# Fitting a nanobody to the loop and helix of an AlpA regulator

This site on a bacterial AlpA family transcriptional regulator poses a problem of mixed chemistry. A loop rich in proline and leucine lies beside a helix bearing both greasy and charged side chains, and a binder has to cover the hydrocarbon without stranding charges away from water. All structures and outcomes here are computed rather than measured, and real binding may differ.

Target: MARTLHFNQSNPIPGTGFLRLAQIVGDVKQEIPPLLPISKTAWYNGVKSGIYPKPIQLNPRTTVYKVEDIKALIERLSSQQA

Starting nanobody: QVQLQESGGGLVQAGGSLRLSCAASGSLSLILSMGWYRQAPGKQRELVAAIGIFGGIFYANSVKGRFTISRDNAANTVYLQMNSLKPEDTAVYYCNVQDISRRSLLVEYWGQGTQVTVSS

The predicted pose of the binder on its target:
Amino acid sequence: MARTLHFNQSNPIPGTGFLRLAQIVGDVKQEIPPLLPISKTAWYNGVKSGIYPKPIQLNPRTTVYKVEDIKALIERLSSQQA
Amino acid sequence: QVQLQESGGGLVQAGGSLRLSCAASGSLSLILSMGWYRQAPGKQRELVAAIGIFGGIFYANSVKGRFTISRDNAANTVYLQMNSLKPEDTAVYYCNVQDISRRSLLVEYWGQGTQVTVSS
Repeated sequence: MARTLHFNQSNPIPGTGFLRLAQIVGDVKQEIPPLLPISKTAWYNGVKSGIYPKPIQLNPRTTVYKVEDIKALIERLSSQQA
Repeated sequence: QVQLQESGGGLVQAGGSLRLSCAASGSLSLILSMGWYRQAPGKQRELVAAIGIFGGIFYANSVKGRFTISRDNAANTVYLQMNSLKPEDTAVYYCNVQDISRRSLLVEYWGQGTQVTVSS
């Protein structure tokens, strides 16, 4: 059985204003490439120390990060490479 | 409007090489990751390789050591160097781009696909 993929940008996956951890550090099983190639432990340590943004707890099982905060992090890290 | 222009596919004999390119243009804001998926007839789409804005790389086990992904951030272009090609690599290869929009939303874009055919 063949599956047809979507072939054009008129059908993108809808965006959200939140990211989950897997969307930051990647997840092979979910086929999510890493934004930042670090471990979950390194990420949590960075949150604790304040170098990475704090999460938002939407409910007891759902922890997310604001896309705005991740964008600001990326901009900061990119400027440090000058 | 975002457009993904894929190139580099074609027909090659087993053991040969191809280099895929995907250039992203249009109303992109901050490209977080770029990558390649493939789909062979009768099979599910699978992730082949992806590279993040800071150089984090993923390869599927089936292509490790044979494929190399790279990214030119200034040109918004991702490349896939495919060496030691096998008939099992025959598939349509799709470019994938994840971007943070100006409205701070994570948005994903897909290319139209390019055919790679590896003959024995």

Numbering runs sequentially along each chain, not by an antibody scheme. Initially, CDR1 and CDR2 meet the target loop around Pro33 and the helix around Ile74, while CDR3 reaches target Val67, Lys71 and Thr16. Every mutation is in the binder, and each round is compared with the current lead, the best design so far.

## CDR2 and the neighbouring loops

Round 1 combines Phe54→Ser and Gly56→Ala in CDR2. Phe54 rests against target Leu36, Ile74 and Leu77, while Gly56 grazes target Pro34 and Pro37. With these mutations, the binder is predicted to hold the target less firmly. No reliable pose emerges, but serine probably leaves that hydrophobic patch poorly covered.

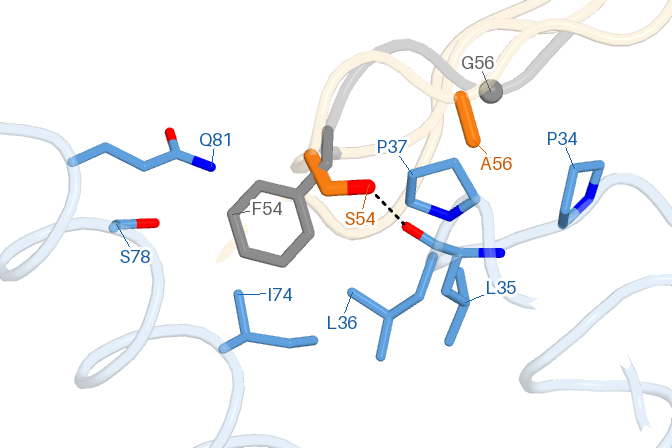
Phe54→Ser and Gly56→Ala near target Leu36, Pro37 and Ile74, with old side chains gray, new ones orange and target residues blue. These views use one predicted model apiece and draw its polar contacts as dashes; the text goes by what most predictions agree on, which may be fewer bonds.

Round 2 tests Gly56→Gln, beside the same prolines, and Glu108→Trp, at a CDR3 position touching target Ile13. The result is expected to bind about as tightly as the current lead, which stays. Gln56 hydrogen-bonds to the target's Leu35 backbone and meets Leu36 and Pro37, but Trp108 only skims the target. Gains and losses may cancel.

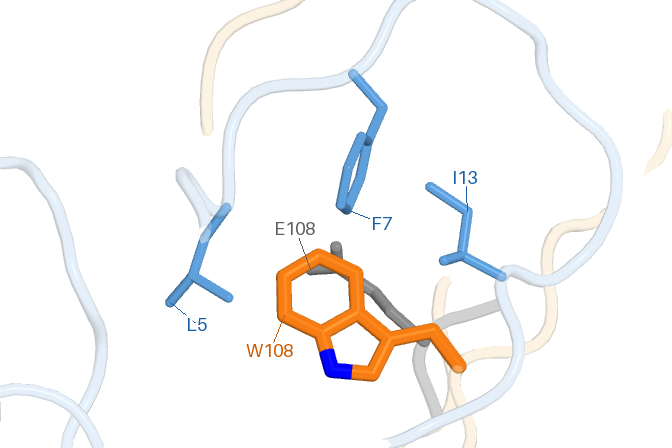
Glu108→Trp near target Leu5, Phe7 and Ile13.

Round 3 pairs Ile53→Met in CDR2 with Ile100→Trp in CDR3. Ile53 brushes target Leu35 and Ile74, and Ile100 sits against target Val67 and Lys71. Under this variant, the predicted interaction is strongly disfavoured. The binder cannot be placed with confidence. Tryptophan may be too bulky here, though the methionine could also contribute.

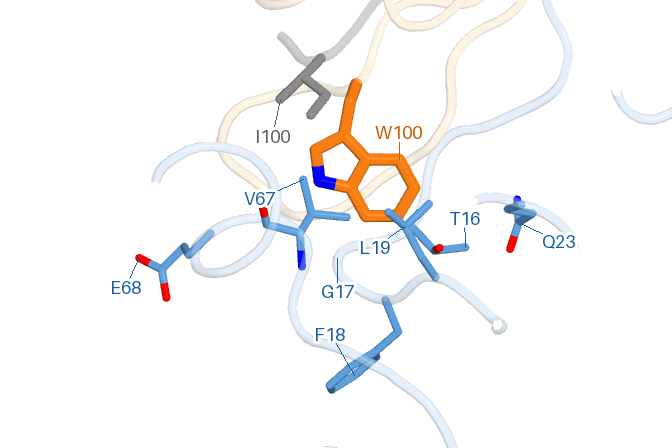
Ile100→Trp, laid onto the earlier pose, near target Leu19, Val67 and Glu68.

Round 4 brings Phe54→Ile at the hydrophobic patch and Gly56→Ile beside the prolines. The pair hardly changes predicted binding and is not kept. Ile54 touches target Ser78 instead of the patch, while Ile56 reaches target Pro37. Extra loop contact may compensate for the missing ring.

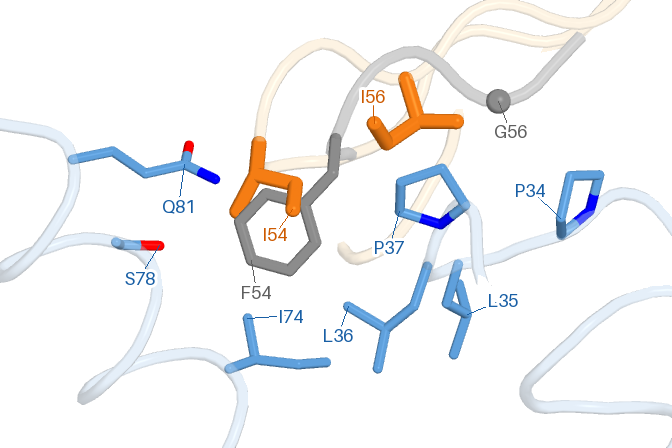
Phe54→Ile and Gly56→Ile near target Pro37, Ile74 and Ser78.

## CDR1 and CDR2 across the helix and loop

Round 5 makes Leu30→Phe in CDR1 and Ile100→Thr. Both old residues lie on the target helix, Leu30 against its Ile74 and Ile100 against its Val67 and Lys71. Modelled binding worsens sharply. With no dependable pose, I can only suspect crowding by the ring or poorer hydrophobic cover from threonine.

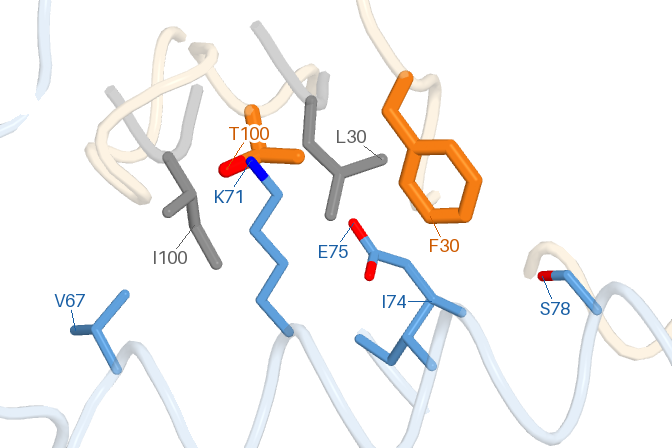
Leu30→Phe and Ile100→Thr near target Val67, Lys71 and Ile74.

Round 6 tries Leu30→Ile, at that Ile74 contact, with Gly52→Ala, where CDR2 scarcely reaches target Pro34 and Leu35. The way I see it, this is a large predicted gain, and it becomes the current lead. Ile30 spans target Lys71, Ile74 and Glu75, and Ala52 sets its methyl against target Pro33. Both plausibly improve the fit with little added bulk, but their effects cannot be separated.

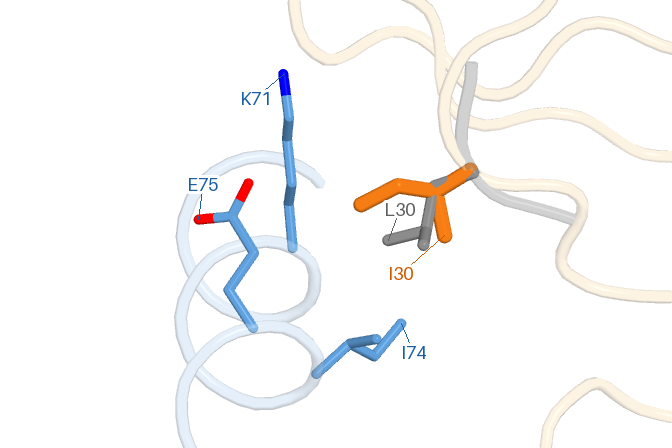
Leu30→Ile beside target Lys71, Ile74 and Glu75.

Round 7 adds Leu32→Ile in CDR1 and Phe58→Trp in CDR2. Leu32 touches target Leu35, and Phe58 now lies on target Glu31 and Pro33. With both, the binder is predicted to hold on more firmly, so they carry forward. Ile32 keeps the old contact. Trp58 keeps its partners too, and also meets target Val28 and hydrogen-bonds to its backbone. The indole NH, a donor that phenylalanine lacks, may contribute, although neither mutation is tested alone.

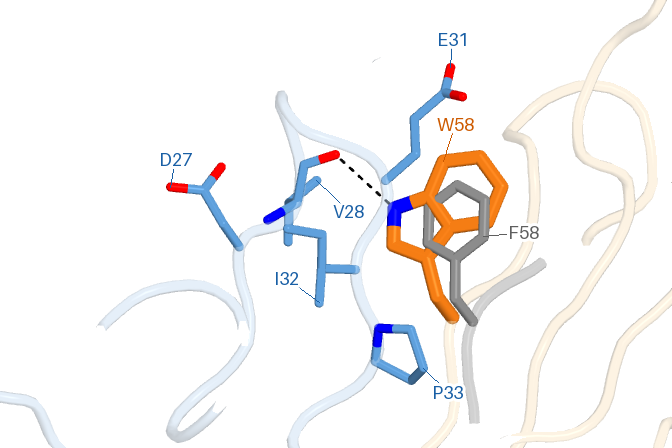
Phe58→Trp beside target Val28, Glu31 and Pro33.

Round 8 introduces Ser33→Gln in CDR1 and Ile57→Thr in CDR2. Both old residues graze target Pro33, and Ile57 also brushes target Pro34. Under this variant, the computed interaction is favoured, making it the current lead. The longer Gln33 lies against target Pro33, while Thr57 stays peripheral. Better cover of the proline or a more polar edge could be responsible.

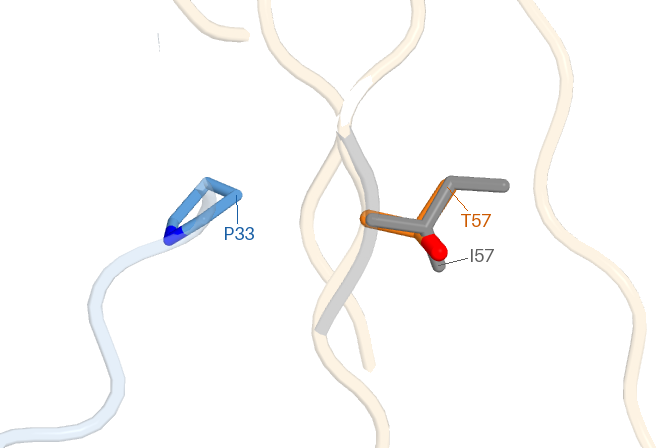
Ile57→Thr near target Pro33.

## The patch between loop and helix

Round 9 concerns Phe54→His and Arg102→Asn. Phe54 still covers target Leu36, Ile74 and Leu77, and the backbone of CDR3's Arg102 hydrogen-bonds to target Lys71. The pair hurts predicted binding badly. The binder shifts, with His54 touching target Leu77 and Ser78 and bonding to target Gln81. The hydrogen bonds from binder positions 58 and 102 disappear, and the new polar contacts apparently cannot repay the losses.

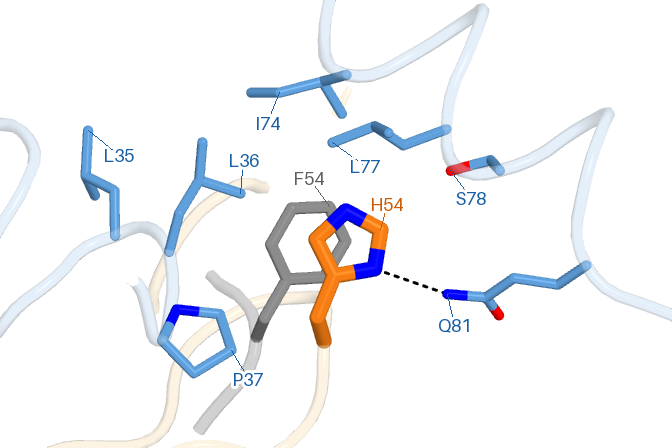
Phe54→His near target Leu36, Leu77, Ser78 and Gln81.

Round 10 combines Ile30→Trp, at a contact with target Lys71 and Glu75, and Phe54→Arg on the patch. Predicted binding worsens greatly. In a shifted pose, Trp30 meets target Lys71 and Ile74. Arg54 hydrogen-bonds to the target's Ser78, Gln81 and Leu77 backbone but leaves its Leu36, and binder Trp58 loses target Val28. The larger residues may pull the binder out of register with the loop.

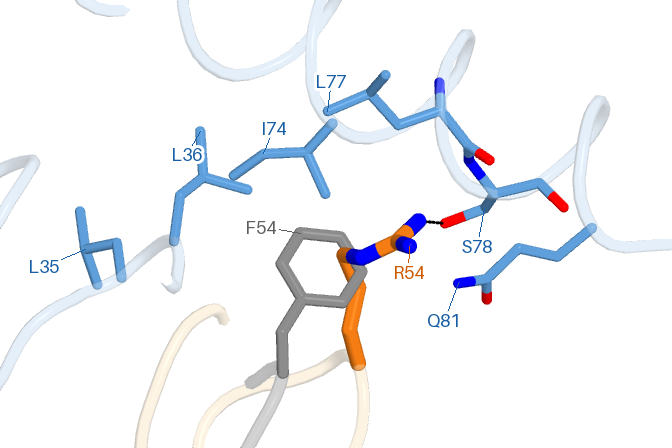
Phe54→Arg near target Ile74, Leu77, Ser78 and Gln81.

## Along the proline-rich loop

Round 11 pairs Gly56→Ile with Gln98→Leu in CDR3. Gly56 now skims target Pro33 and Pro34, and Gln98 has no consistent partner. I read this as a non-event for predicted binding. Ile56 lies against target Pro34 and Pro37, and Leu98 grazes target Leu35. The binder moves and gives up other contacts, suggesting an even trade.

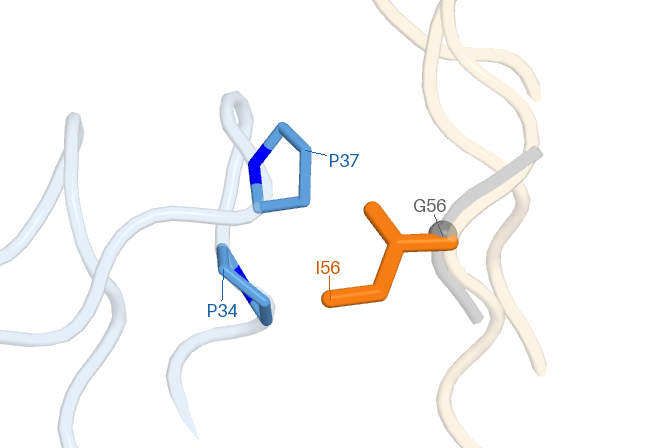
Gly56→Ile near target Pro34 and Pro37, with the old binder laid onto the new pose.

Round 12 repeats Gly56→Ile at the loop's edge, now with Ser101→Asp, where the CDR3 backbone bonds to target Lys71. The binder is predicted to hold about as firmly. The pose shifts and Ile56 meets target Leu36 and Pro37. Asp101 keeps the hydrogen bond, presumably because it does not involve the binder's side chain.

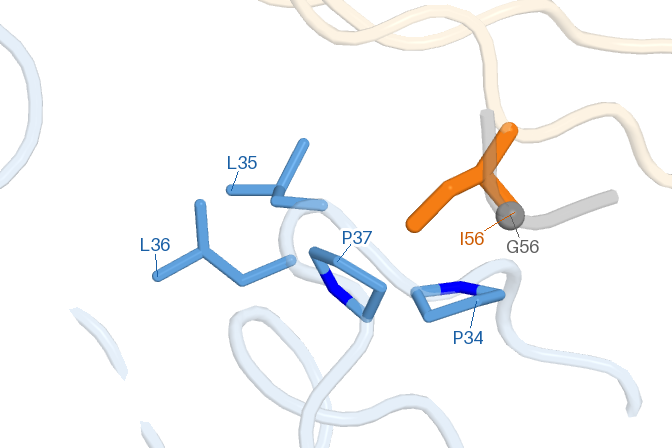
Gly56→Ile near target Pro34, Leu36 and Pro37.

Round 13 evaluates Ile51→Val and Thr57→Ser, both at CDR2 positions that only brush target Pro33. The result is modelled to bind about as tightly as the current lead, which remains the round 8 design. Contacts stay faint, so the deleted carbons probably do little at the interface.

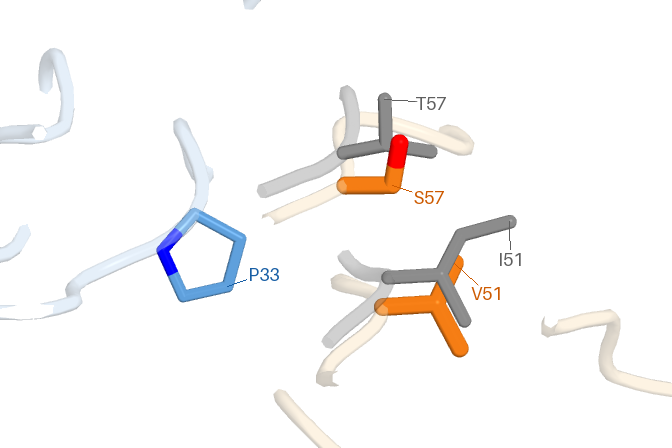
Thr57→Ser and Ile51→Val near target Pro33.

## The helix face and CDR3

Round 14 makes Phe54→Tyr on the patch and Ile100→Asp against target Val67 and Lys71. Under this variant, interaction is predicted to be heavily disfavoured. There is no trustworthy pose to inspect, but burying a hydroxyl and a carboxylate against hydrocarbon is likely to be costly. A nearby lysine does not guarantee a useful salt bridge.

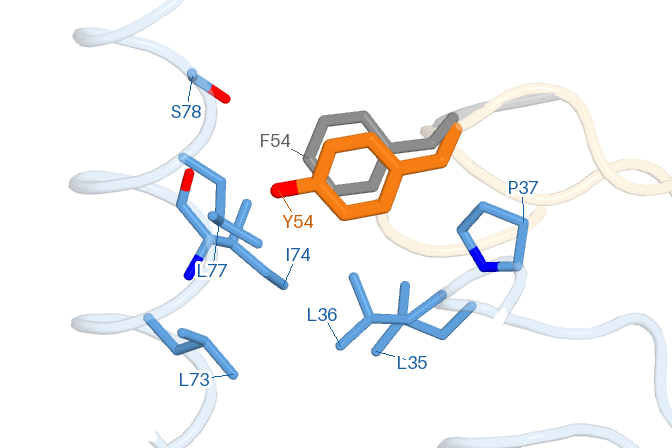
Phe54→Tyr, laid onto the earlier pose, near target Leu36, Ile74 and Leu77.

For round 15, let's talk about Phe54→Trp, again on the patch, and Leu106→Tyr, where CDR3 pairs backbone to backbone with target Thr16. Together they hurt computed binding severely. Both positions keep their partners, and Tyr106 adds target Leu19. However, the binder shifts, parting Ala52 from target Pro33 and loosening Trp58 against target Val28. Extra bulk may be disturbing the fit elsewhere.

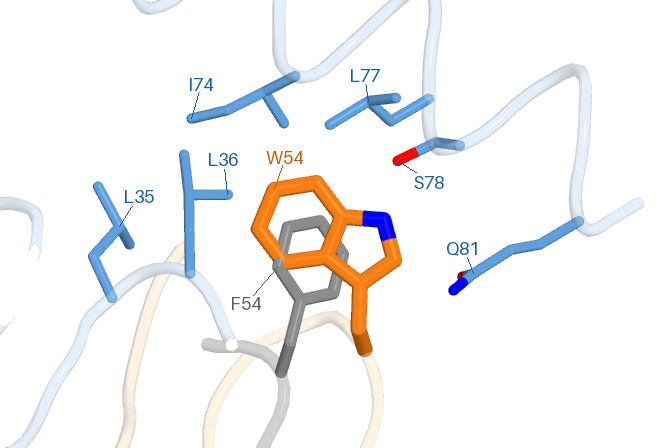
Phe54→Trp beside target Leu36, Ile74 and Leu77.

Round 16 tries Ser29→Gly in CDR1 and Val107→Ile in CDR3. Ser29 grazes target Lys71, and Val107 has no stable contact. Predicted binding holds, and the current lead stays. Although the pose moves, Gly29 finds no steady partner and Ile107 only brushes target Arg3, so both positions seem peripheral.

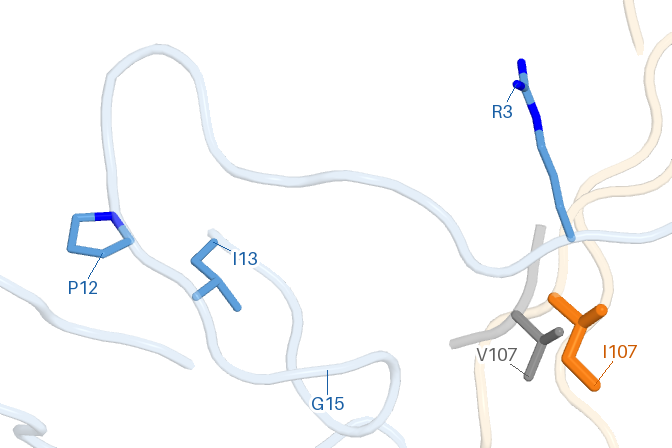
Val107→Ile near target Arg3, Pro12 and Ile13.

## The flanks of CDR2

Round 17 combines Trp58→Lys with Ser104→His in CDR3. Trp58 covers target Val28, Glu31 and Pro33, and Ser104 touches target Glu68. As I see it, this is a large predicted loss. His104 keeps its partner, while Lys58 loses both the packing and the hydrogen bond at target Val28. Removing the ring is a plausible cause, though His104 may share responsibility.

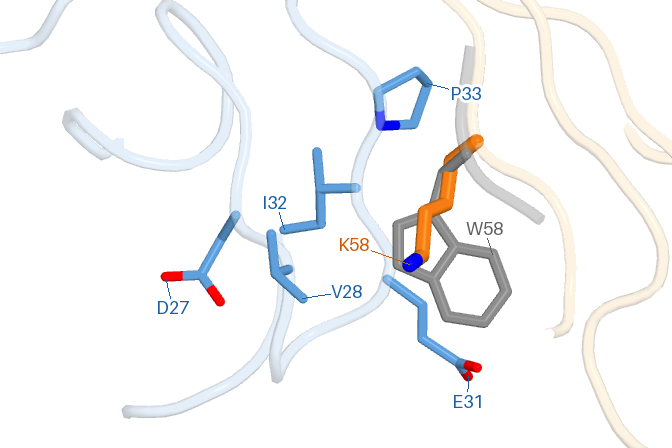
Trp58→Lys near target Val28, Glu31 and Pro33.

Round 18 makes Trp58→His at the same site and Gln33→Ser, reverting a residue that rests on target Pro33. With these, the binder is expected to hold about as firmly, and neither is kept. In a shifted pose, Ser33 barely reaches the proline, while His58 still covers target Val28, Glu31 and Pro33 without the hydrogen bond. This suggests that a flat ring matters more than that bond.

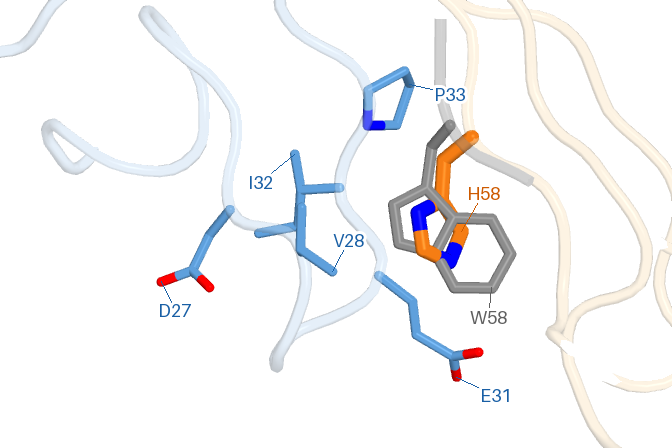
Trp58→His near target Val28, Glu31 and Pro33.

Round 19 tests Ile51→Trp and Gly56→Asn, both at positions lightly touching target Pro33. The result is a looser predicted binder than the current lead. Asn56 bonds to the target's Pro34 backbone and meets its Pro37, but Trp51 finds no steady partner. The binder moves, losing Ala52's packing and Trp58's hydrogen bond, which may outweigh the gains.

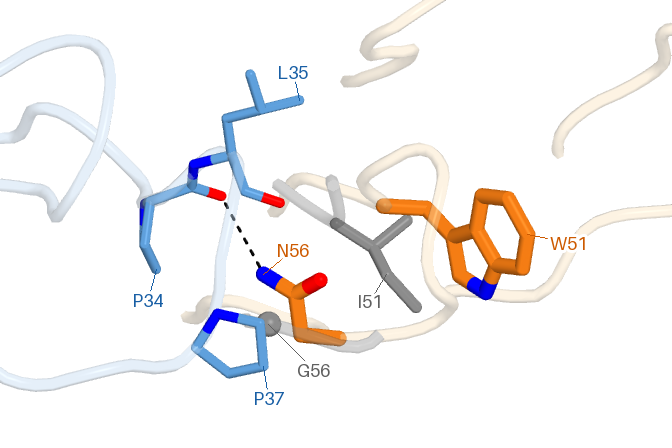
Gly56→Asn and Ile51→Trp near target Pro34, Leu35 and Pro37.

## The whole interface

The best design comes from round 8 and carries Leu30→Ile, Leu32→Ile, Ser33→Gln, Gly52→Ala, Ile57→Thr and Phe58→Trp. It is predicted to bind far better than the start, with a confidently modelled interface.

Final nanobody: QVQLQESGGGLVQAGGSLRLSCAASGSLSIIIQMGWYRQAPGKQRELVAAIAIFGGTWYANSVKGRFTISRDNAANTVYLQMNSLKPEDTAVYYCNVQDISRRSLLVEYWGQGTQVTVSS

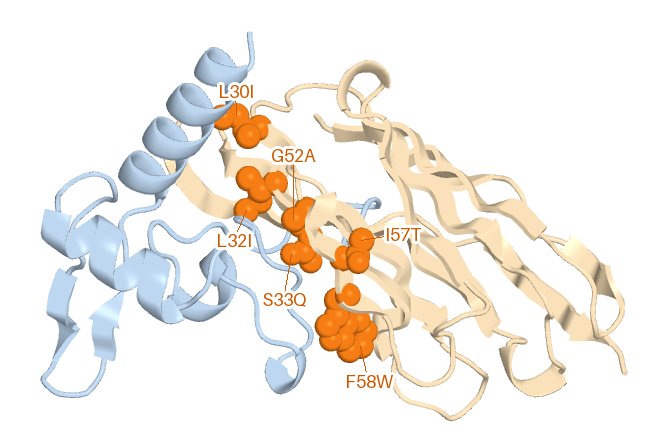
The final complex, with the target pale blue, the binder pale orange and side chains that differ from the start as orange spheres.

Because mutations come in pairs, individual preferences are inferences. On the target helix, the predictions favor branched hydrophobic side chains: Ile30 against target Lys71 and Glu75, and Ile100 against target Val67 and Lys71. Phe54 bridges target Leu36, Ile74 and Leu77, and isoleucine, alongside Ile56, is the only replacement tried that breaks even.

On the loop, they favor Ile32 against target Leu35, and small Ala50 and Ala52, together with Gln33, around target Pro33. Position 58 suits a ring that reaches target Val28. CDR3 should keep its backbone hydrogen bonds from positions 101 and 102 to target Lys71, and from 106 to target Thr16.

The predictions argue against polar or larger residues at 54, bulky or polar ones at 100, aromatics at 30 and lysine at 58. Extra contacts from position 56 bring no net predicted gain, so judge any new contact by what it displaces across the rest of the interface.